The target is acylphosphatase from the Bacteroidota/Chlorobiota group.

Target sequence: MNNKAVILKVYGKVQGVGFRFYTQKRAQELSLKGFVQNKTDGSVYIEAEGEAAHLEMFVLWCDEGPSWARVTKVEKQFVPVLERDEGFFIR

Starting nanobody, numbered sequentially along the chain: EVQLVESGGGLVQPGGSLTLSCAASGFTFSNYAMAWYRQAPGKKRELVAFISSDGTTNYMDSVKGRFTISRDNAKNSVYLQMNSLRAEDTAVYYCAALDSSTLRKSWGQGTLVTVSS

Structure prediction before any mutation:
């Protein structure tokens, strides 16, 4: 099993546009574990863990966001795998 | 320098088929994930199909069962076989390469696909 983990910080017009729902849906489709939350600075924060190919696909989807979002920047950082419990949650 | 050159776009009737190709150079192709995106006039660019370095694939829902992404690491090429084409598939199609270590993308120039009678 070739698992990886990533932290993403998504900037732009990304809150109030369904981003967290979109993120959860995509993560569940790819069997990723972790969570997504809005931050007070207007960004969306994501921790995601799972199979490397699925994680790469997830990152590609997050770069674009849902139709109403305008993503201007995504900060991306690999982090150590935590072996999280099942599920991907909105926080 | 990463270079991606798409080809195979053109005019096709609804229900028809078309194969897009993307020739890659300037990097170790087998280490990259590859993707096809499309952008229709007045719309946001959207991810159409993805293939990882090890061959794992995924597709947007509206093209599942109609489109197939593949890669040939010996030819440094990625392909998109498009079947049962619809007017809504009309767009400029872009090849993209994802560096698995940095998660940065590189883009091709695009090839136009028009589905019209």
């Amino acid at each position: 099993m070739n698992n990886k983990a990533v932290i993403l910080k998504v900037y732009g017009k990304v809150q109030g546009v369904g981003f967290r729902f979109y993120t959860q849906k995509r993560a569940q489709e790819l069997s990723l574990k972790g969570f997504v939350q809005n931050k007070t600075d207007g960004s969306v924060y994501i921790e995601a863990e799972g199979e490397a190919a699925h994680l790469e696909m997830f990152v590609l989807w997050c770069d674009e966001g849902p139709s109403w979002a305008r993503v201007t920047k995504v900060e991306k950082q690999f982090v150590p795998v935590l072996e999280r419990d099942e599920g991907f949650f909105i926080r | 320098e990463v270079q991606l050159v798409e080809s195979g776009g053109g005019l096709v009737q609804p229900g028809g088929s078309l194969t897009l190709s993307c020739a890659a150079s300037g990097f170790t192709f087998s280490n990259y994930a590859m993707a096809w995106y499309r952008q229709a006039p007045g719309k946001k660019r959207e991810l159409v199909a993805f293939i990882s370095s090890d061959g794992t694939t995924n597709y947007m829902d509206s093209v599942k069962g109609r489109f197939t992404i593949s890669r040939d690491n010996a030819k440094n090429s990625v392909y998109l076989q498009m079947n049962s084409l619809r007017a809504e598939d009309t767009a400029v199609y872009y090849c993209a390469a994802l560096d698995s270590s940095t998660l940065r993308k590189s883009w091709g120039q695009g090839t136009l696909v028009t589905v019209s009678s």

Every effect described here rests on a model's assessment of a predicted interface, so structures and outcomes alike are computed rather than measured.

Is binding lost with Lys105→Tyr, which replaces a CDR3 lysine that lies against the target's Leu60 and forms salt bridges with its Asp63 and Glu64?

Yes, predicted binding declines sharply, and the model cannot place the variant reliably. Tyrosine has no positive charge to offer the two acidic residues, which probably explains the loss. The starting design remains the reference, the best so far against which each step is compared.

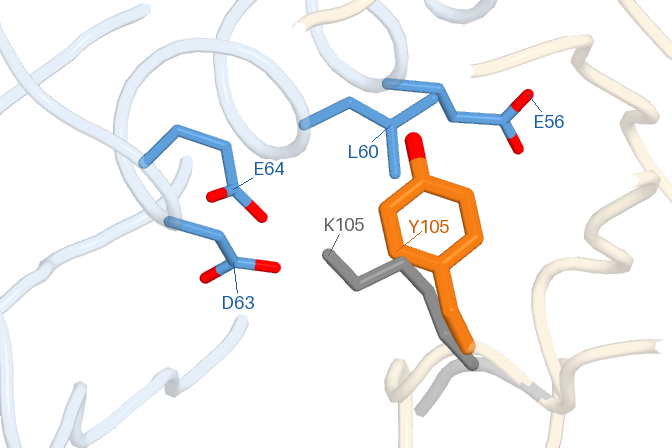
Lys105→Tyr laid onto the earlier pose, with the old side chain gray, the new one orange, and target residues Glu56, Leu60, Asp63 and Glu64 blue. Throughout, dashed lines are the polar contacts of just the one model drawn; only those that persist from model to model count as bonds in the text.

Ala33 in the binder's CDR1 only grazes the target's Glu56. Does Ala33→Ser make a better binder, a worse binder, or an equivalent one?

A far better binder, by prediction. Ser33 forms a hydrogen bond with Glu56, and its small hydroxyl seems to give that carboxylate a partner while needing little extra room. The swap is carried forward in the new reference.

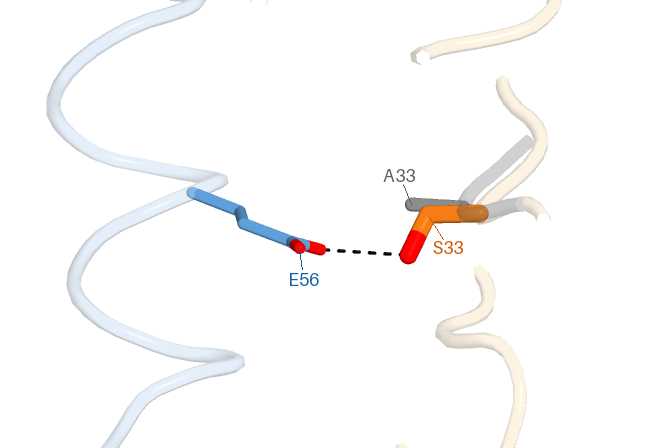
Ala33→Ser beside the target's Glu56.

Does binding get worse or better with Leu98→Lys, at a CDR3 position that rests against the target's Glu56 and Leu60?

Much worse, most likely, and no dependable bound arrangement emerges. Although lysine could in principle pair with Glu56, this spot appears to need a nonpolar side chain against the target's Leu60. The reference keeps Leu98.

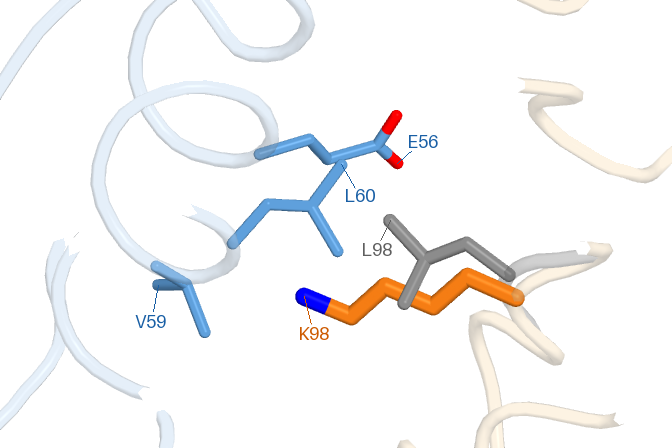
Leu98→Lys laid onto the earlier pose, with target residues Glu56, Val59 and Leu60.

The binder's Phe50, in CDR2, covers the target's Glu56, Met57 and Leu60, while Ser101 in CDR3 just brushes the target's Phe78. Is there any binding benefit from Phe50→Ser with Ser101→Pro?

None. The pair is a large predicted liability and is dropped. Ser50 scarcely reaches Met57 and Leu60, and Pro101 stays at the fringe of Phe78. The binder's Lys44 also loses contacts with the target's Glu64 and Gly65, and its Thr56 leaves the target's Ala53. Removing the aromatic ring is a plausible cause, though proline may also constrain CDR3.

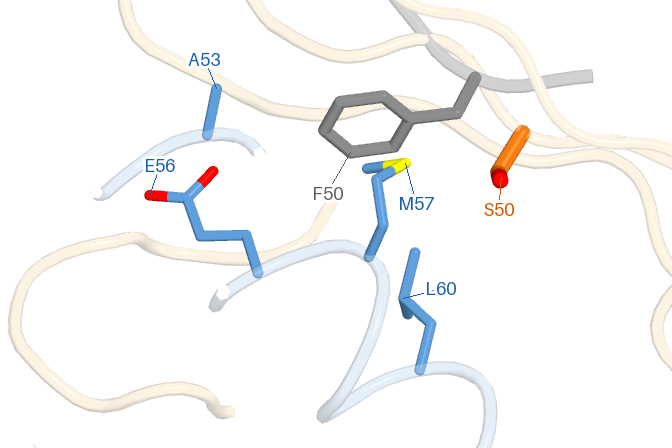
Phe50→Ser with target residues Ala53, Glu56, Met57 and Leu60.

Leu103 in CDR3 nestles among the target's Val59, Lys76 and Phe78 and makes a backbone hydrogen bond to Lys76. Can you tell me whether Leu103→Lys improves or worsens binding?

It worsens it greatly in the prediction, leaving the binder's placement uncertain. A charged group probably suits this largely nonpolar site poorly, especially beside the target's own lysine. Leucine stays.

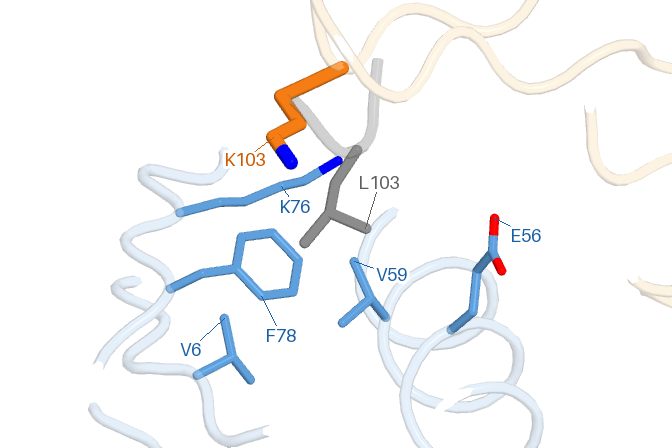
Leu103→Lys with target residues Val6, Glu56, Val59, Lys76 and Phe78.

Is binding lost with Phe50→Trp, which enlarges the CDR2 ring lying across the target's Glu56, Met57 and Leu60?

Yes, modelled binding declines. Trp50 still meets Met57 and Leu60 but gives up Glu56, suggesting that the larger ring sits less well on this helix. The reference retains phenylalanine.

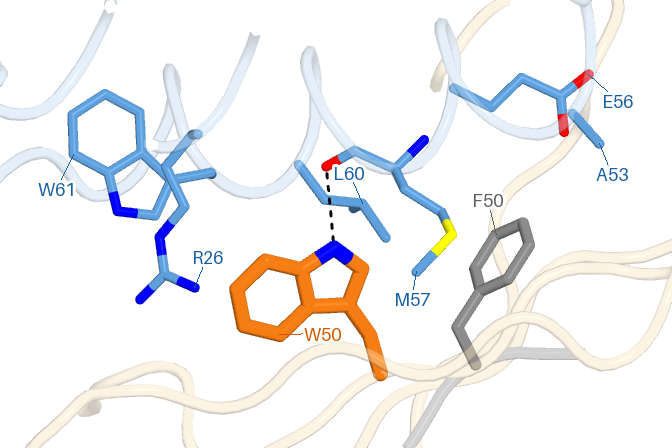
Phe50→Trp with target residues Arg26, Ala53, Glu56, Met57, Leu60 and Trp61.

Asn58 in CDR2 leans on the target's Met57, and Ser101 in CDR3 skims the target's Phe78. With Asn58→Val and Ser101→Arg, is the binder better, worse, or equivalent?

About equivalent, as computed. Each new residue touches what the old one did. Elsewhere the binder's Leu47 gains contact with the target's Trp61, and its Phe50 and Ser52 with the target's Ala53, but these additions bring no evident advantage. The reference is unchanged.

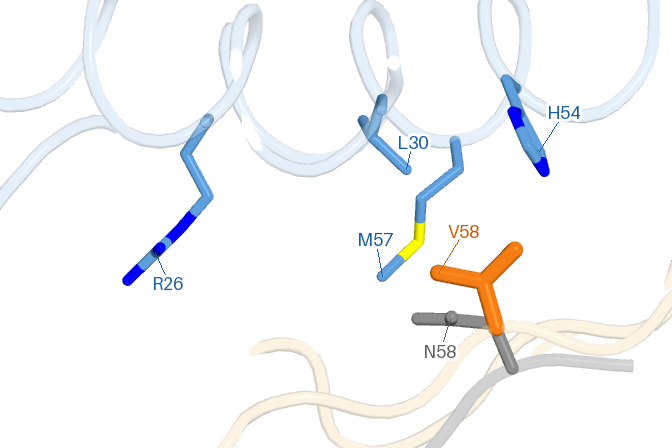
Asn58→Val with target residues Arg26, Leu30, His54 and Met57.

Does binding get worse or better with Leu103→Val, which shortens the CDR3 side chain set against the target's Val59, Lys76 and Phe78?

Far worse, the model predicts, and it finds no convincing complex. Valine is nonpolar, but it branches closer to the backbone and may not reach far enough to fill the site. Hydrophobic character alone seems insufficient, and Leu103 is kept.

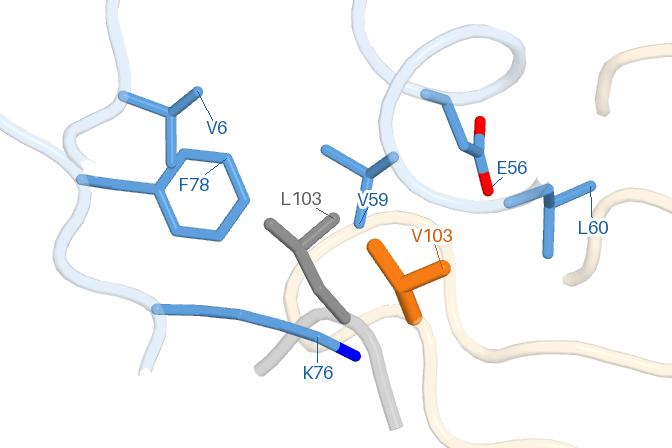
Leu103→Val with target residues Val6, Glu56, Val59, Leu60, Lys76 and Phe78.

Ser52 in CDR2 lightly touches the target's Ala53, and Ser100 in CDR3 hydrogen-bonds to the target's Glu56. Any binding benefit from Ser52→Gly with Ser100→Tyr?

None. Together they are a severe predicted liability, with no trustworthy docking, and neither is kept. Tyrosine may be too long to reproduce serine's hydrogen bond, and glycine may loosen CDR2, but this step cannot separate the two.

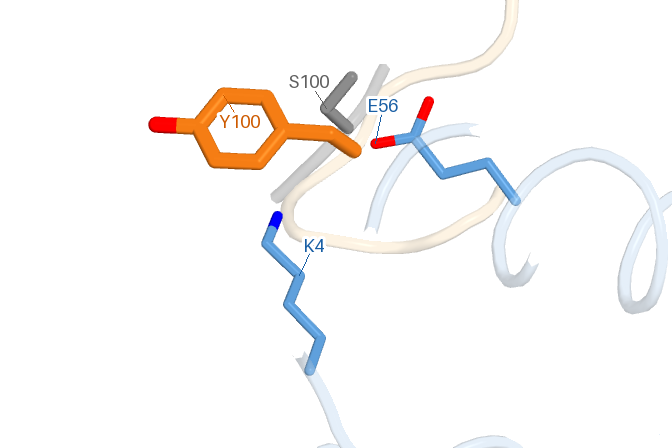
Ser100→Tyr with target residues Lys4 and Glu56.

The binder's Ser33 hydrogen-bonds to the target's Glu56, while Thr56 in CDR2 sits against the target's Ala53. Do Ser33→Leu and Thr56→Val together improve or worsen binding?

They worsen predicted binding greatly, and the bound position becomes unclear. Leucine cannot replace the hydrogen bond and may crowd Glu56, although the valine could share the blame. Both swaps are set aside.

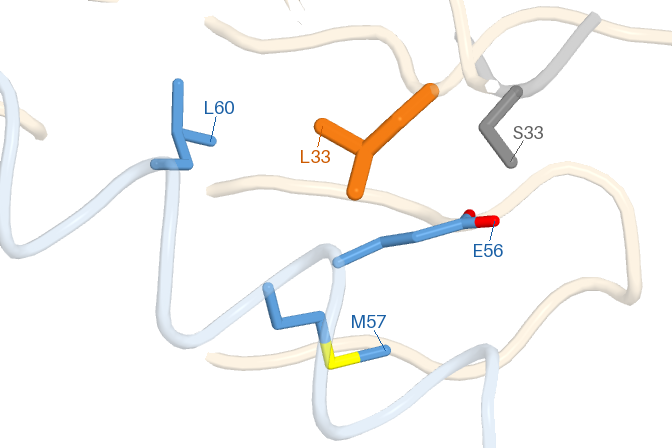
Ser33→Leu with target residues Glu56, Met57 and Leu60.

Is binding lost with Leu103→Arg, where the binder's leucine meets the target's Val59, Lys76 and Phe78?

Yes, expected binding falls steeply, and the model settles on no reliable fit. As with lysine, a long, positively charged side chain probably mismatches the nonpolar surface next to Lys76. The reference stands.

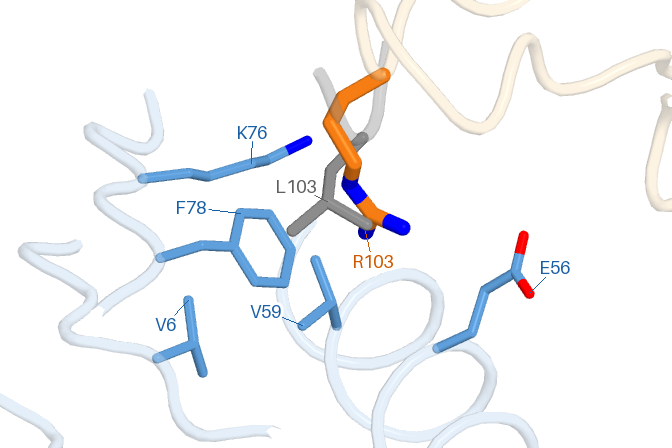
Leu103→Arg with target residues Val6, Glu56, Val59, Lys76 and Phe78.

In CDR3, Ser100 hydrogen-bonds to the target's Glu56, and Leu103 engages the target's Val59, Lys76 and Phe78. Do Ser100→Gly and Leu103→Gln give a better, worse, or equivalent binder?

A much worse binder, by prediction. Gly100 makes no consistent contact, while Gln103 keeps touching Lys76 and Phe78 but loses Val59 and the backbone hydrogen bond to Lys76. Either set of losses could account for the drop, and neither swap goes forward.

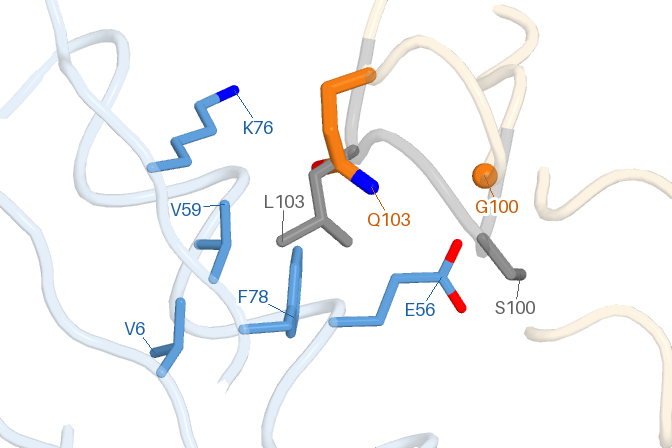
Leu103→Gln and Ser100→Gly with target residues Val6, Glu56, Val59, Lys76 and Phe78.

Does binding get worse or better with Ser33→Lys and Leu103→Trp, which replace a hydrogen-bond partner of the target's Glu56 and the leucine lying on its Val59, Lys76 and Phe78?

Much worse, most likely, so the reference holds. In the model, Lys33 forms a salt bridge with Glu56, Trp103 touches the same three residues, and the binder's Met60 reaches the target's Arg26 and Met57. However, the backbone bond to Lys76 disappears, the binder's Leu98 and Ser100 lose Glu56, and its Lys44 loses a bond to the target's Gly65. The added bulk may disturb more than the salt bridge repays.

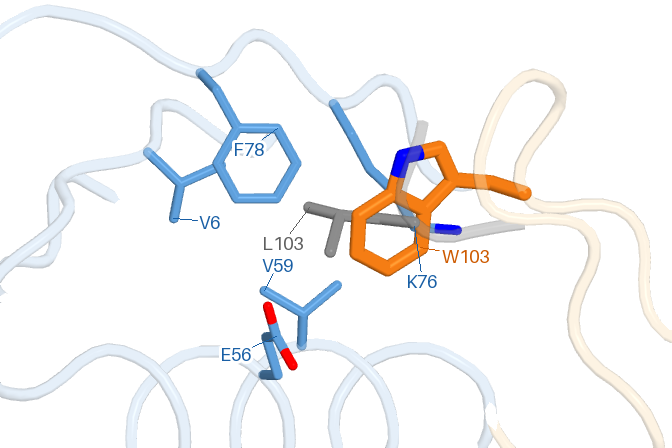
Leu103→Trp with target residues Val6, Glu56, Val59, Lys76 and Phe78.

Any binding benefit from Asn58→Leu with Ser101→Ala, where the binder's asparagine rests on the target's Met57 and its serine hardly reaches the target's Phe78?

Yes, a predicted benefit, and both swaps enter the reference. Leu58 spans the target's Leu30, His54 and Met57, while Ala101 remains marginal. The binder's Phe50 also picks up the target's Ala53, and its Met60 the target's Met57. Leucine's reach, longer than that of the valine tried earlier, is a likely explanation, though neither swap is tested alone.

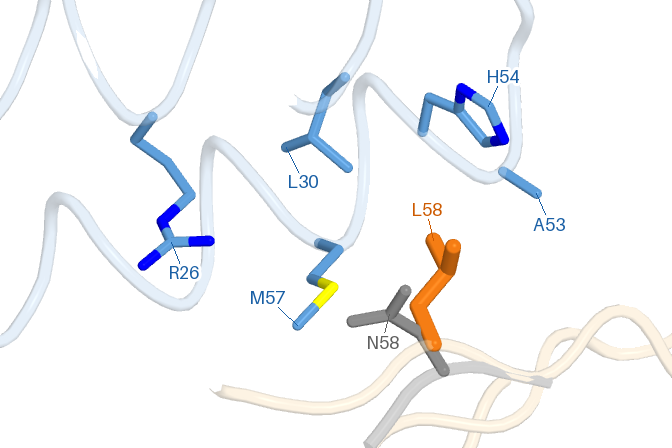
Asn58→Leu with target residues Arg26, Leu30, Ala53, His54 and Met57.

In this reference, Asp54 in CDR2 has no stable target contact, and Lys105 in CDR3 lies against the target's Leu60 and Asp63, forming a salt bridge only with Asp63. Can you tell me whether Asp54→Ser with Lys105→Arg improves or worsens binding?

It improves it in the prediction, and the pair is carried forward. Arg105 keeps the packing and bridges both Asp63 and Glu64 on the target, as its broad guanidinium group is suited to do. Ser54 still makes no lasting contact, but removing a negative charge near an acidic surface may also help, so the credit cannot be assigned.

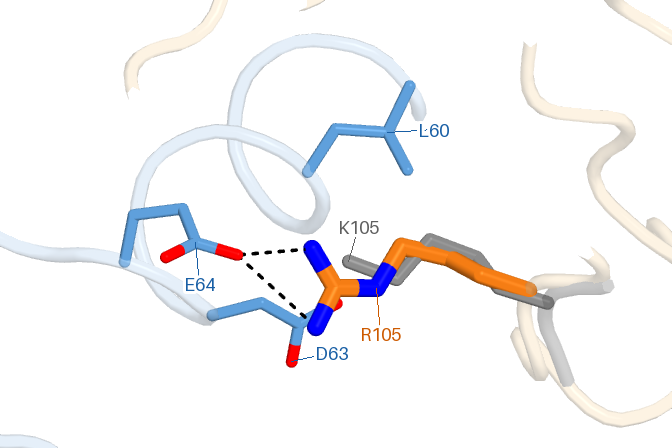
Lys105→Arg with target residues Leu60, Asp63 and Glu64.

The binder's Thr56 touches the target's Ala53, and its Leu103 fits among the target's Val59, Lys76 and Phe78. Is binding lost with Thr56→Lys and Leu103→Ile?

Yes, computed binding declines heavily, with no credible bound structure. Isoleucine branches near the backbone as valine does and may be the wrong shape here, but the long, charged lysine could also be responsible. Neither is adopted.

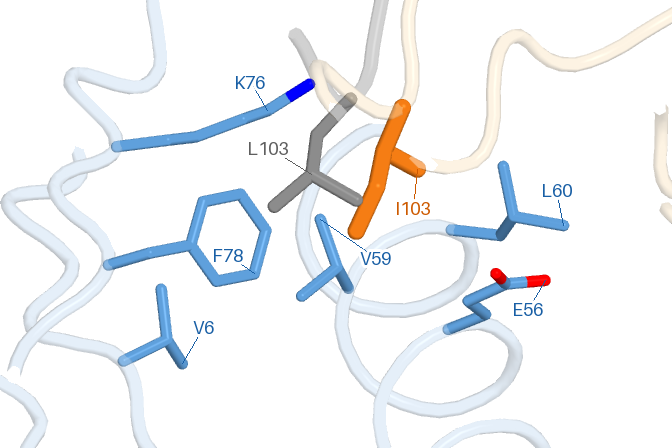
Leu103→Ile with target residues Val6, Glu56, Val59, Leu60, Lys76 and Phe78.

In CDR2, Thr56 meets the target's Ala53, and Leu58 covers the target's Leu30, His54 and Met57. Do Thr56→Tyr and Leu58→Ile leave the binder better, worse, or equivalent?

Worse, as modelled, so the reference stays. Ile58 keeps the same partners, while Tyr56 trades Ala53 for packing and a hydrogen bond with His54. The binder's Met60 also loses the target's Trp61. Those losses may outweigh the new bond, but the contacts do not clearly explain the result.

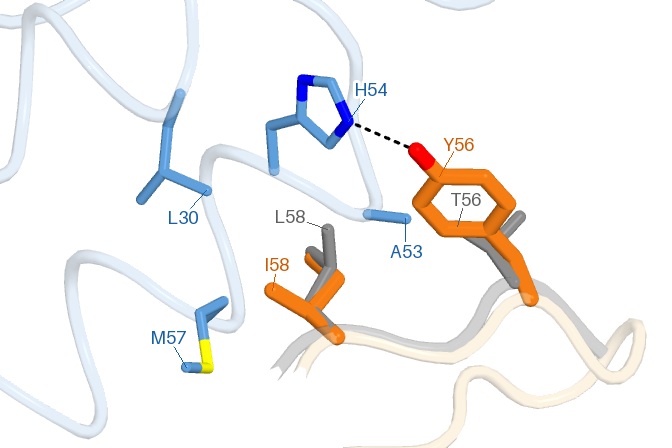
Leu58→Ile and Thr56→Tyr with target residues Leu30, Ala53, His54 and Met57.

Which design comes out best overall?

It is the one carrying Ala33→Ser, Asp54→Ser, Asn58→Leu, Ser101→Ala and Lys105→Arg. It is predicted to bind far better than the start, and its interface is modelled with confidence.

Final sequence: EVQLVESGGGLVQPGGSLTLSCAASGFTFSNYSMAWYRQAPGKKRELVAFISSSGTTLYMDSVKGRFTISRDNAKNSVYLQMNSLRAEDTAVYYCAALDSATLRRSWGQGTLVTVSS

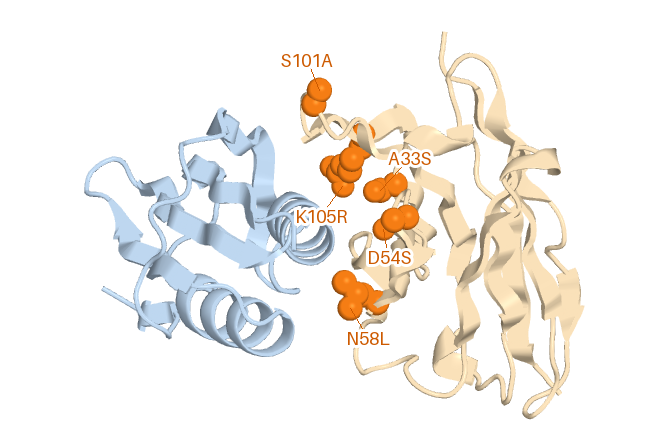
The whole final complex, with the target pale blue, the binder pale orange, and side chains that differ from the start as orange spheres.

What does this target want from a binder?

The predictions favor closely fitted nonpolar side chains along the target helix running from Ala53 to Glu64, with polar partners for its acidic residues. On the binder, that means Phe50 and Leu98 over the helix and Leu103 between the target's Val59 and the strand bearing Lys76 and Phe78. Leucine also appears to suit binder position 58, where it reaches the target's Leu30, His54 and Met57.

They also favor small hydroxyl side chains at binder positions 33 and 100 for the target's Glu56, and a positive charge at 105, arginine in the best design, for its Asp63 and Glu64. The binder's framework residues Tyr37, Lys44 and Arg45 gather around that same Glu64, and its Leu47 and Met60 cover the target's Met57 and Trp61, though no swap tests these five.

The predictions disfavor positive charge at binder positions 98 and 103, valine at 103, tryptophan at 50 and tyrosine at 105. Paired swaps warn, less directly, against bulk at 33, serine at 50, and replacing Ser100 or Thr56. Every variant that gives up Leu103, alone or with a second swap, is predicted to bind far worse.